# Mutating a nanobody against dihydropteroate synthase

A glutamate projects from a helix of the target, dihydropteroate synthase from Thermoanaerobacteraceae, and meets the CDR2 loop of the starting nanobody. All structures and changes in binding described here come from computation, not from experiment.

Target sequence: MKSEILKIDNLSEAKNELKKLNIEDVSVAIMASKAVFCVIKLKDVHPAAANIIKQEMLALGGEAAVERGCINMSIEKSQVVIMGTLKQYLKLLSKLKMQSGYFGLDIVIKEISEKIEPLLN

Starting nanobody: EVQLVESGGGLVQPGGSLRLSCAASGFRIDLYLMSWVRQAPGKGLEWIGRITVTGRIYYNPSLKSLVTISRDNSKNTLYLQMNSLRAEDTATYYCARQDLYNYISGNGFDIWGQGTTVTVSS

In silico complex, binder last:
């Protein structure tokens, strides 16, 4: 038995690796977004939006780190470090759209989309 | 409450131009993938192109030189400009909404307009 670490930076690379296993195209499409991982840092995020991002990303099995003052609203803005797979980011975006009118979440959606849309090639 | 309404269809001579509009209500079009799709009489659906959340535009390669997609976020409206129209461009034209996750997962569009009919005839 042999092993190697794969460097997978986008959806096309993920799909190419999975296709080597003779897996059906529909299964490849479902799995490939789980093989692309990225860390996105946001700056100047409203504390309520930061808490929402963390709660939603945790529920999806990912992670987000927020600055200490977010929980008690003792700061006016926070950096946020989001960590997860492409699938988790796509589901996060779906969740955030339901709240997009509040706390600058529409801007958060746009910023995350700007970073992940190129990864879908 | 969520709705897409296409307009701007009609009769046009070959070689002519037409701009279709798709007015959205109940949601913001700049937070979703928005596509144009057409169906010629007796034929299946043909995807024309889409615009993404960040404004990236992708076209069906066979139609790329004939069409231009744009959107006006202040009017919550999607546009399809068609030029040099031919008889084979006669179809019902639909706009459709899709979440990016559903697109990647191979799922279909969740909201469709009723369509607007374009007839190209001499």
């Amino acid at each position: 038995m042999k092993s190697e670490i794969l460097k997978i930076d986008n959806l096309s690379e993920a799909k190419n690796e999975l296709k080597k296993l003779n897996i059906e195209d529909v299964s490849v499409a479902i799995m490939a977004s789980k093989a692309v991982f990225c860390v996105i840092k946001l700056k100047d995020v409203h504390p309520a939006a930061a808490n929402i991002i963390k709660q939603e990303m945790l529920a999806l099995g990912g992670e987000a780190a927020v600055e200490r003052g977010c929980i008690n609203m003792s700061i006016e803005k926070s950096q946020v470090v989001i960590m997860g797979t492409l699938k988790q980011y796509l589901k996060l975006l779906s969740k955030l759209k339901m709240q997009s009118g509040y706390f600058g979440l529409d801007i958060v959606i746009k910023e995350i989309s700007e970073k992940i849309e190129p990864l879908l090639n | 409450e969520v709705q897409l309404v296409e307009s701007g269809g009609g009769l046009v001579q070959p070689g002519g131009s037409l701009r279709l509009s798709c007015a959205a209500s109940g949601f913001r079009i700049d937070l979703y993938l928005m596509s144009w799709v057409r169906q010629a009489p007796g034929k299946g659906l043909e995807w024309i192109g889409r615009i993404t959340v960040t404004g990236r535009i992708y076209y069906n390669p066979s139609l790329k030189s004939l069409v231009t997609i744009s959107r006006d976020n202040s009017k919550n409206t999607l546009y399809l400009q068609m030029n040099s129209l031919r008889a084979e461009d006669t179809a019902t034209y639909y706009c459709a909404r899709q979440d990016l996750y559903n697109y990647i997962s191979g799922n279909g569009f969740d909201i469709w307009g009723q369509g607007t009919t374009v007839t190209v005839s001499s």

Numbering runs sequentially along each chain, without an antibody scheme. The glutamate is target E117. Elsewhere, CDR1 faces target K97, D106 and K110, while CDR3 lies over target L90 and L120. Each step mutates the parent, the best design so far.

## 1. V53→H

Binder V53, in CDR2, rests against target K110 and S113, and its backbone hydrogen-bonds to E117. With histidine here, predicted affinity falls sharply.

The mutant cannot be placed reliably on the target. A larger, polar ring may be a poor fit where the loop runs so close to the helix. V53 stays.

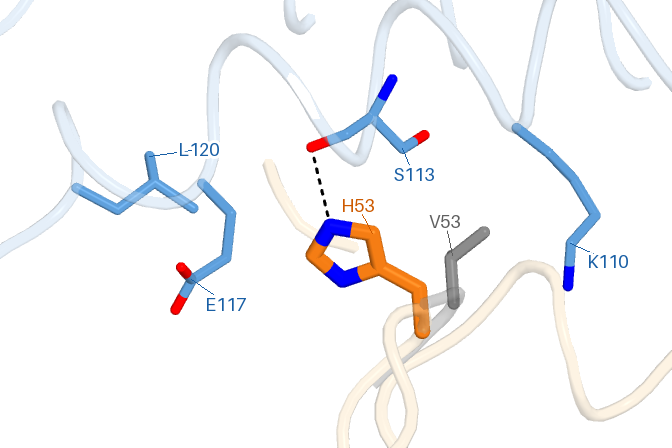
V53→H near target K110, S113 and E117, with the old side chain in gray, the new one in orange and target residues in blue. These views use one predicted model apiece and draw its polar contacts as dashes; the text follows the consensus of the predictions, so the two can differ.

## 2. Y58→Q and Y101→Q

Binder Y58, in CDR2, grazes target N121, while Y101, in CDR3, lies against target K87, L90 and K91. The double mutant ranks lower and is dropped.

Q58 makes no lasting contact, and Q101 only brushes target L90, K91 and S94. The salt bridges from binder R56 to target E114 and from binder D99 to target K97 disappear. Losing the broad ring at 101 is a plausible cause, although neither mutation is tested alone.

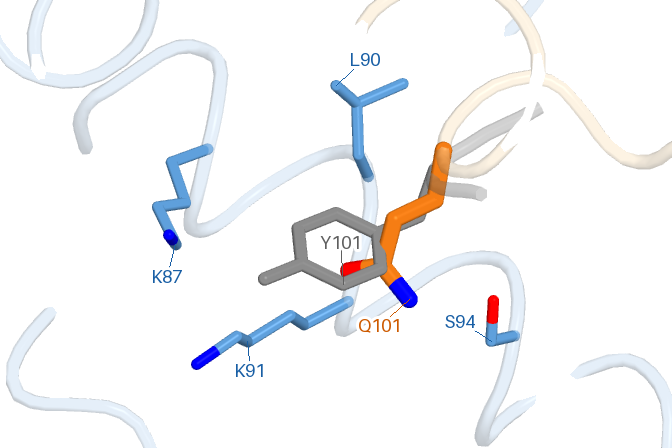
Y101→Q beside target K87, L90, K91 and S94.

## 3. V53→I

Isoleucine adds one carbon to the binder valine that touches target K110 and S113. Predicted affinity is essentially unchanged.

I53 keeps both contacts and the backbone hydrogen bond to target E117, suggesting room for a slightly longer, branched, nonpolar side chain. The parent retains valine.

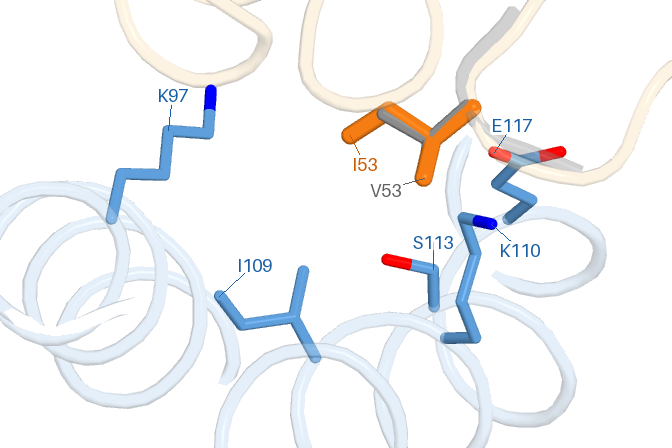
V53→I among target K97, I109, K110, S113 and E117.

## 4. D30→I and V53→T

Both binder residues touch target K110: D30, in CDR1, forms a salt bridge with it, and V53 also reaches S113. The result is a far poorer predicted binder.

No dependable bound structure emerges. Removing the charge pair could be responsible, as could replacing a valine methyl with a hydroxyl. Neither mutation is kept.

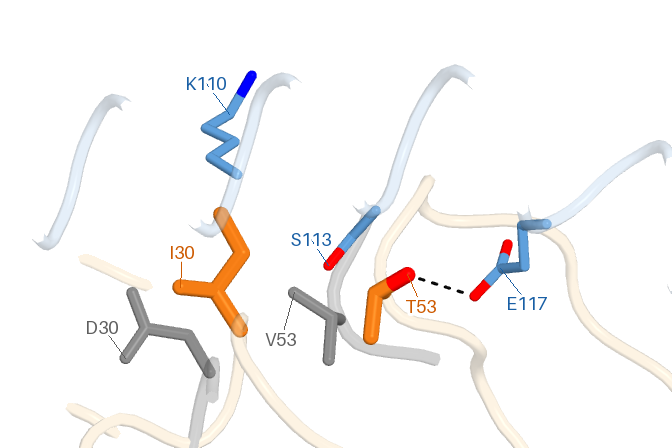
D30→I and V53→T with target K110, S113 and E117.

## 5. T54→A and I104→V

Binder T54, in CDR2, touches target S113, E114 and E117, hydrogen-bonding to E117 through both side chain and backbone. I104, in CDR3, meets target L11, L90 and L120. Predicted affinity rises, and this design becomes the parent.

A54 keeps the E114 contact and the backbone bond, while V104 keeps L90 and L120. Binder L31 newly reaches target K110. The smaller side chains may let the loops settle more comfortably, but the contacts do not clearly explain the gain or assign it to either mutation.

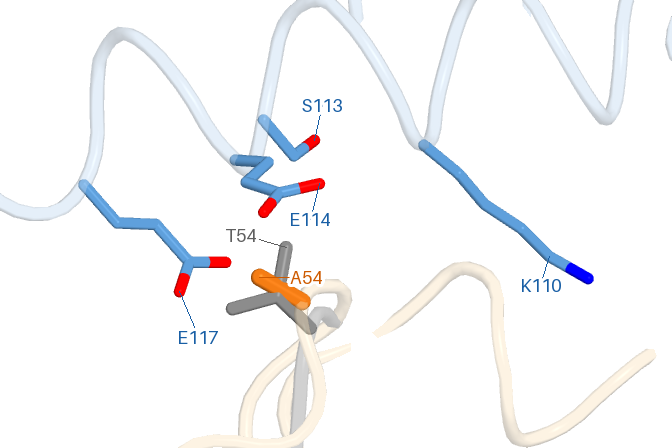
T54→A beside target K110, S113, E114 and E117.

## 6. Y32→R and Y58→F

Binder Y32, in CDR1, leans on target K97, and Y58 lightly touches target N121. This pair ranks far lower, so the parent stands.

The modelled complex is too uncertain for its contacts to be read. Arginine would put a positive charge beside K97, making repulsion a reasonable suspect, though the loss of the Y58 hydroxyl may also matter.

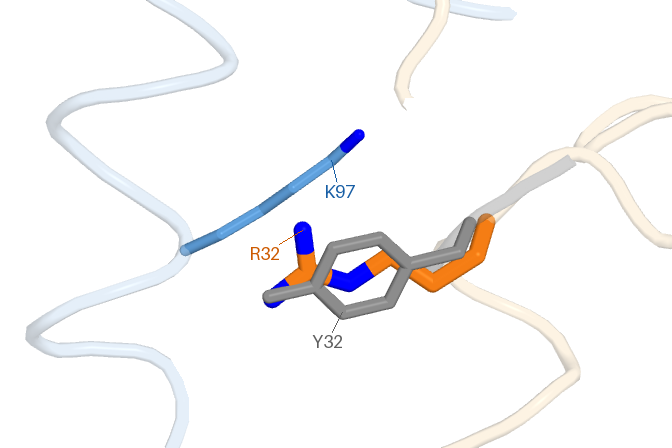
Y32→R next to target K97.

## 7. A54→S and V104→I

In the parent, A54 touches target E114 and bonds to E117 through its backbone, while V104 covers target L90 and L120. Predicted affinity falls when both are enlarged.

S54 adds a side-chain hydrogen bond to E117, and I104 touches the same two leucines. An extra hydrogen bond need not repay the cost of stripping water from its partners. The result agrees with step 5, but again cannot separate the positions. A54 and V104 remain.

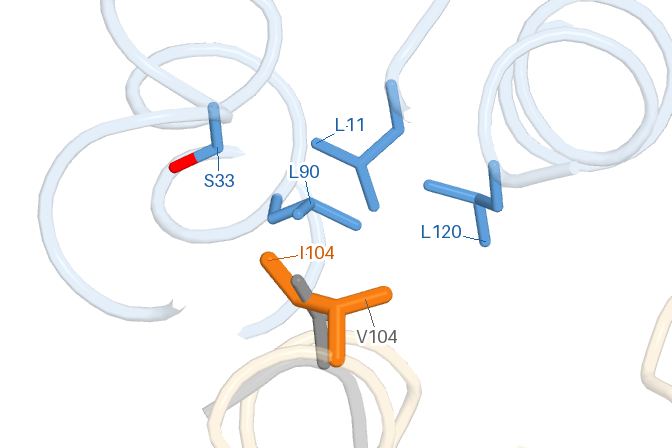
V104→I with target L11, S33, L90 and L120.

## 8. T52→K

Binder T52, in CDR2, sits against target E117 and hydrogen-bonds to it. Lysine makes the design a much poorer predicted binder.

K52 still touches E117 but forms neither a hydrogen bond nor a salt bridge. Binder A54 loses its backbone bond to E117, and R56 leaves target P118. The long side chain probably disturbs the loop's fit despite its complementary charge. T52 is retained.

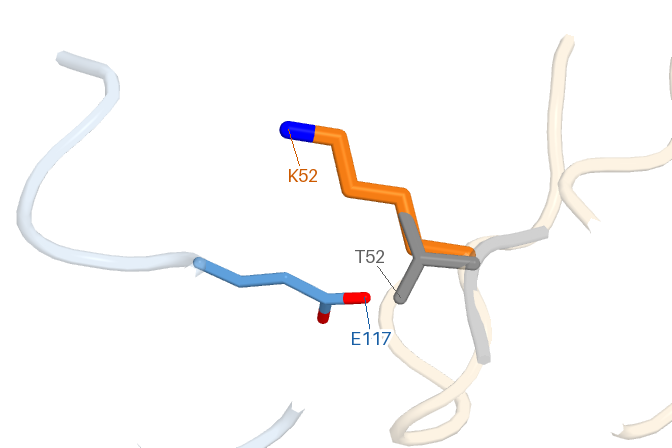
T52→K beside target E117.

## 9. A54→Y

Tyrosine replaces the binder alanine that contacts target E114 and bonds through its backbone to E117. Predicted affinity falls steeply.

Y54 still touches E114, but the backbone bonds from binder positions 53 and 54 to E117 are gone. Binder R56 also loses its E117 salt bridge and its contact with target P118. A new hydrogen bond from binder Y58 to E117 does not compensate. The ring likely displaces the loop, and alanine stays.

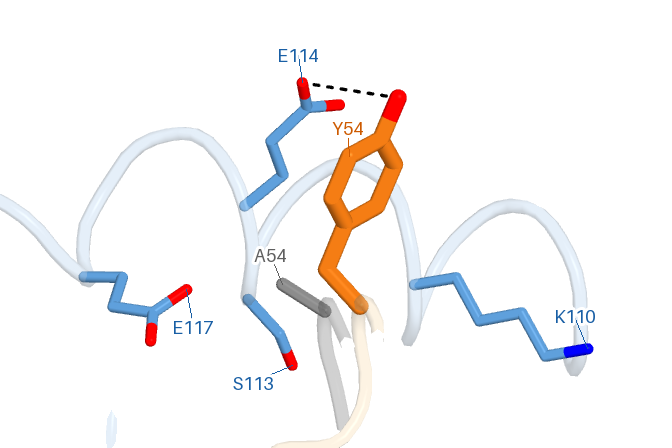
A54→Y with target K110, S113, E114 and E117.

## 10. L31→W and V53→N

Binder L31, in CDR1, contacts target K97, I109 and K110, with a backbone hydrogen bond to K97. V53 touches target K110 and S113 and bonds to E117. The mutant ranks far below the parent and is discarded.

W31 gains target S100 and D106 but loses K110, while N53 retains only S113. Binder R28 and D30 no longer lie snugly against target D106 and K110, respectively. Crowding in CDR1, polarity at 53, or both could explain the loss.

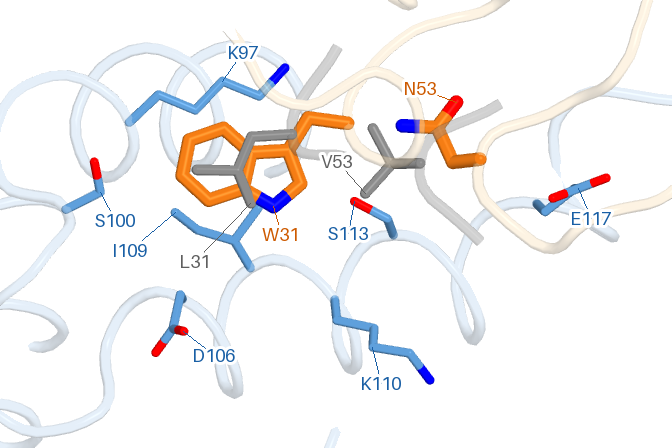
L31→W and V53→N among target K97, S100, D106, I109, K110, S113 and E117.

## 11. L100→Y

Binder L100, in CDR3, sits on the nonpolar patch of target L90, I116 and L120. With tyrosine, the design ranks about level with the parent.

Y100 trades I116 for target L93, S113 and E117, hydrogen-bonding to the last. Meanwhile, binder D99 loses its salt bridge to target K97. The gains and losses may cancel, and L100 is kept.

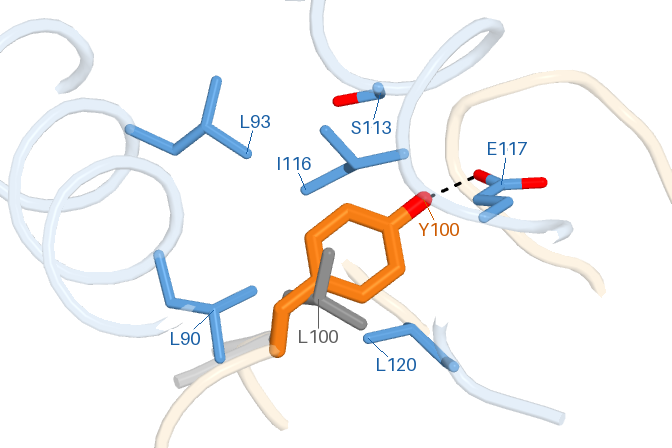
L100→Y with target L90, L93, S113, I116, E117 and L120.

## 12. Y32→W

Binder Y32, whose partner is target K97, becomes a larger aromatic residue. Predicted affinity rises, and W32 joins the parent.

K97 remains the only partner, so no new contact accounts for the gain. The broader indole may cover the lysine's hydrocarbon chain better or interact more favorably with its positive charge.

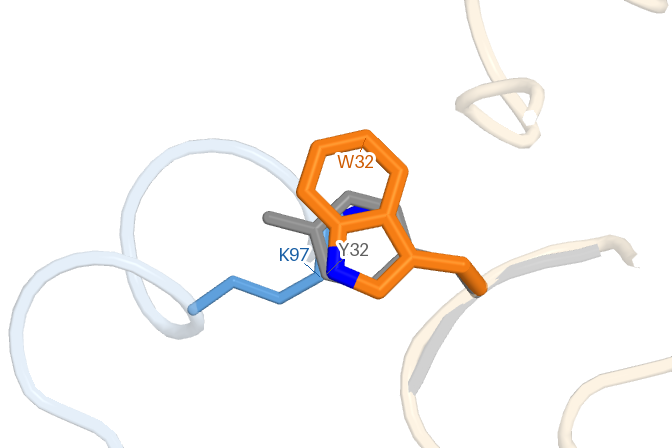
Y32→W next to target K97.

## 13. R28→H and L31→V

Binder R28, in CDR1, forms a salt bridge with target D106 while lying near the like-charged K110. L31 touches target K97, I109 and K110. Together the mutations give a poorer predicted binder.

H28 has no steady partner, and V31 falls short of K110. Either the lost salt bridge or the reduced packing could be the cause. The parent is unchanged.

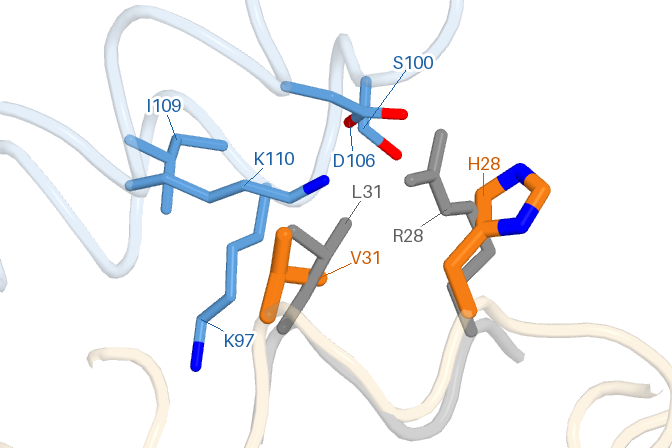
R28→H and L31→V near target K97, D106, I109 and K110.

## 14. T52→N and V53→M

Binder T52 hydrogen-bonds to target E117, as does the backbone of V53, whose side chain meets K110 and S113. Predicted affinity falls, and neither mutation carries forward.

N52 only skims E117, and M53 touches just S113. The backbone bonds from binder positions 53 and 54 to E117 vanish, while binder Y58 gains a hydrogen bond to it. As in step 9, the loop appears to shift, though either mutation might drive this.

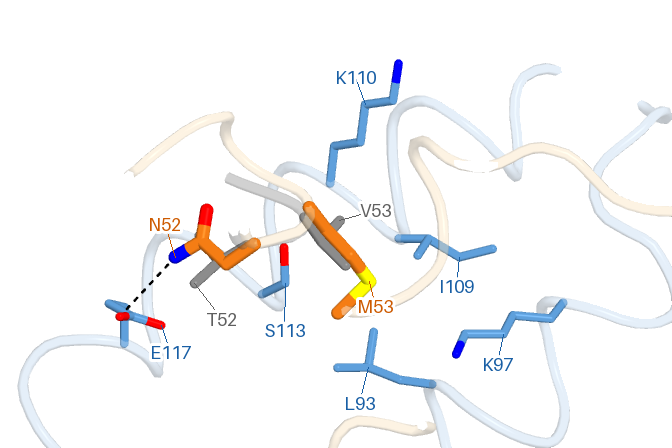
T52→N and V53→M with target K110, S113 and E117.

## 15. V53→I and S105→V

Binder V53 rests on target K110 and S113, whereas S105, in CDR3, has no consistent target contact. The double mutant ranks higher and becomes the parent.

I53 preserves the valine's contacts, including the backbone bond to target E117, and V105 adds nonpolar packing against target I30. V53→I alone makes little difference in step 3, so S105→V is the likelier source of the gain, although that comparison uses an earlier parent.

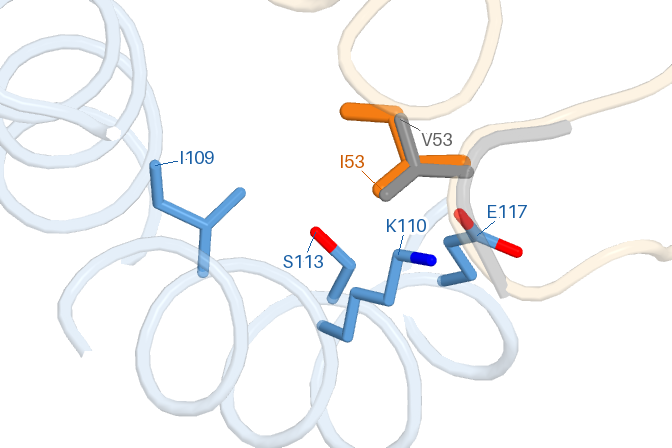
V53→I beside target I109, K110, S113 and E117.

## The resulting design

Best design overall: EVQLVESGGGLVQPGGSLRLSCAASGFRIDLWLMSWVRQAPGKGLEWIGRITIAGRIYYNPSLKSLVTISRDNSKNTLYLQMNSLRAEDTATYYCARQDLYNYVVGNGFDIWGQGTTVTVSS

It carries Y32→W, V53→I, T54→A, I104→V and S105→V. It ranks far higher than the starting nanobody, and its interface is predicted with confidence.

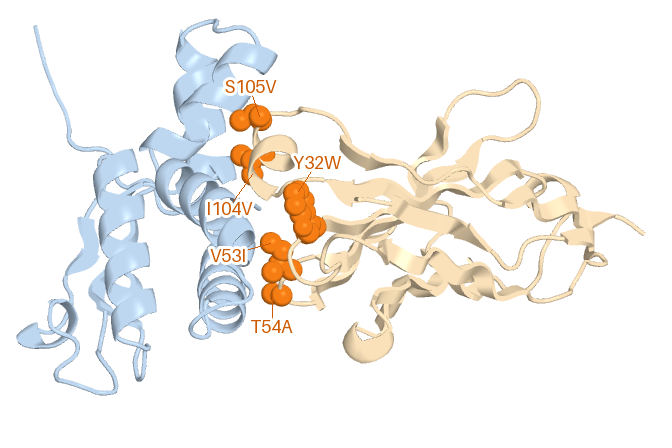
The whole final complex, with the target in pale blue, the binder in pale orange and side chains that differ from the start as orange spheres.

## What this target wants from a binder

The predictions favor a compact CDR2 that holds target E117 through the T52 hydroxyl, the backbone at 53 and 54, and an R56 salt bridge. Valine or isoleucine suits position 53. Alanine is favored at 54, with its benefit seen alongside V104.

In CDR1, they favor an aromatic residue at 32 against target K97, with tryptophan ahead of tyrosine. The best design also keeps L31 and pairs R28 and D30 with target D106 and K110, although these positions are tested only in double mutants.

In CDR3, the favored arrangement places L100, Y101, V104 and V105 across the nonpolar surface of target L90, L120 and I30, with binder D99 pairing with target K97.

The predictions argue against lysine at 52, histidine at 53 and tyrosine at 54. Less directly, they also disfavor other polar residues or methionine at 53, positive charge at 32, and loss of the ring at 101. A new hydrogen bond to target E117 appears to be a poor trade for the backbone bonds already holding it.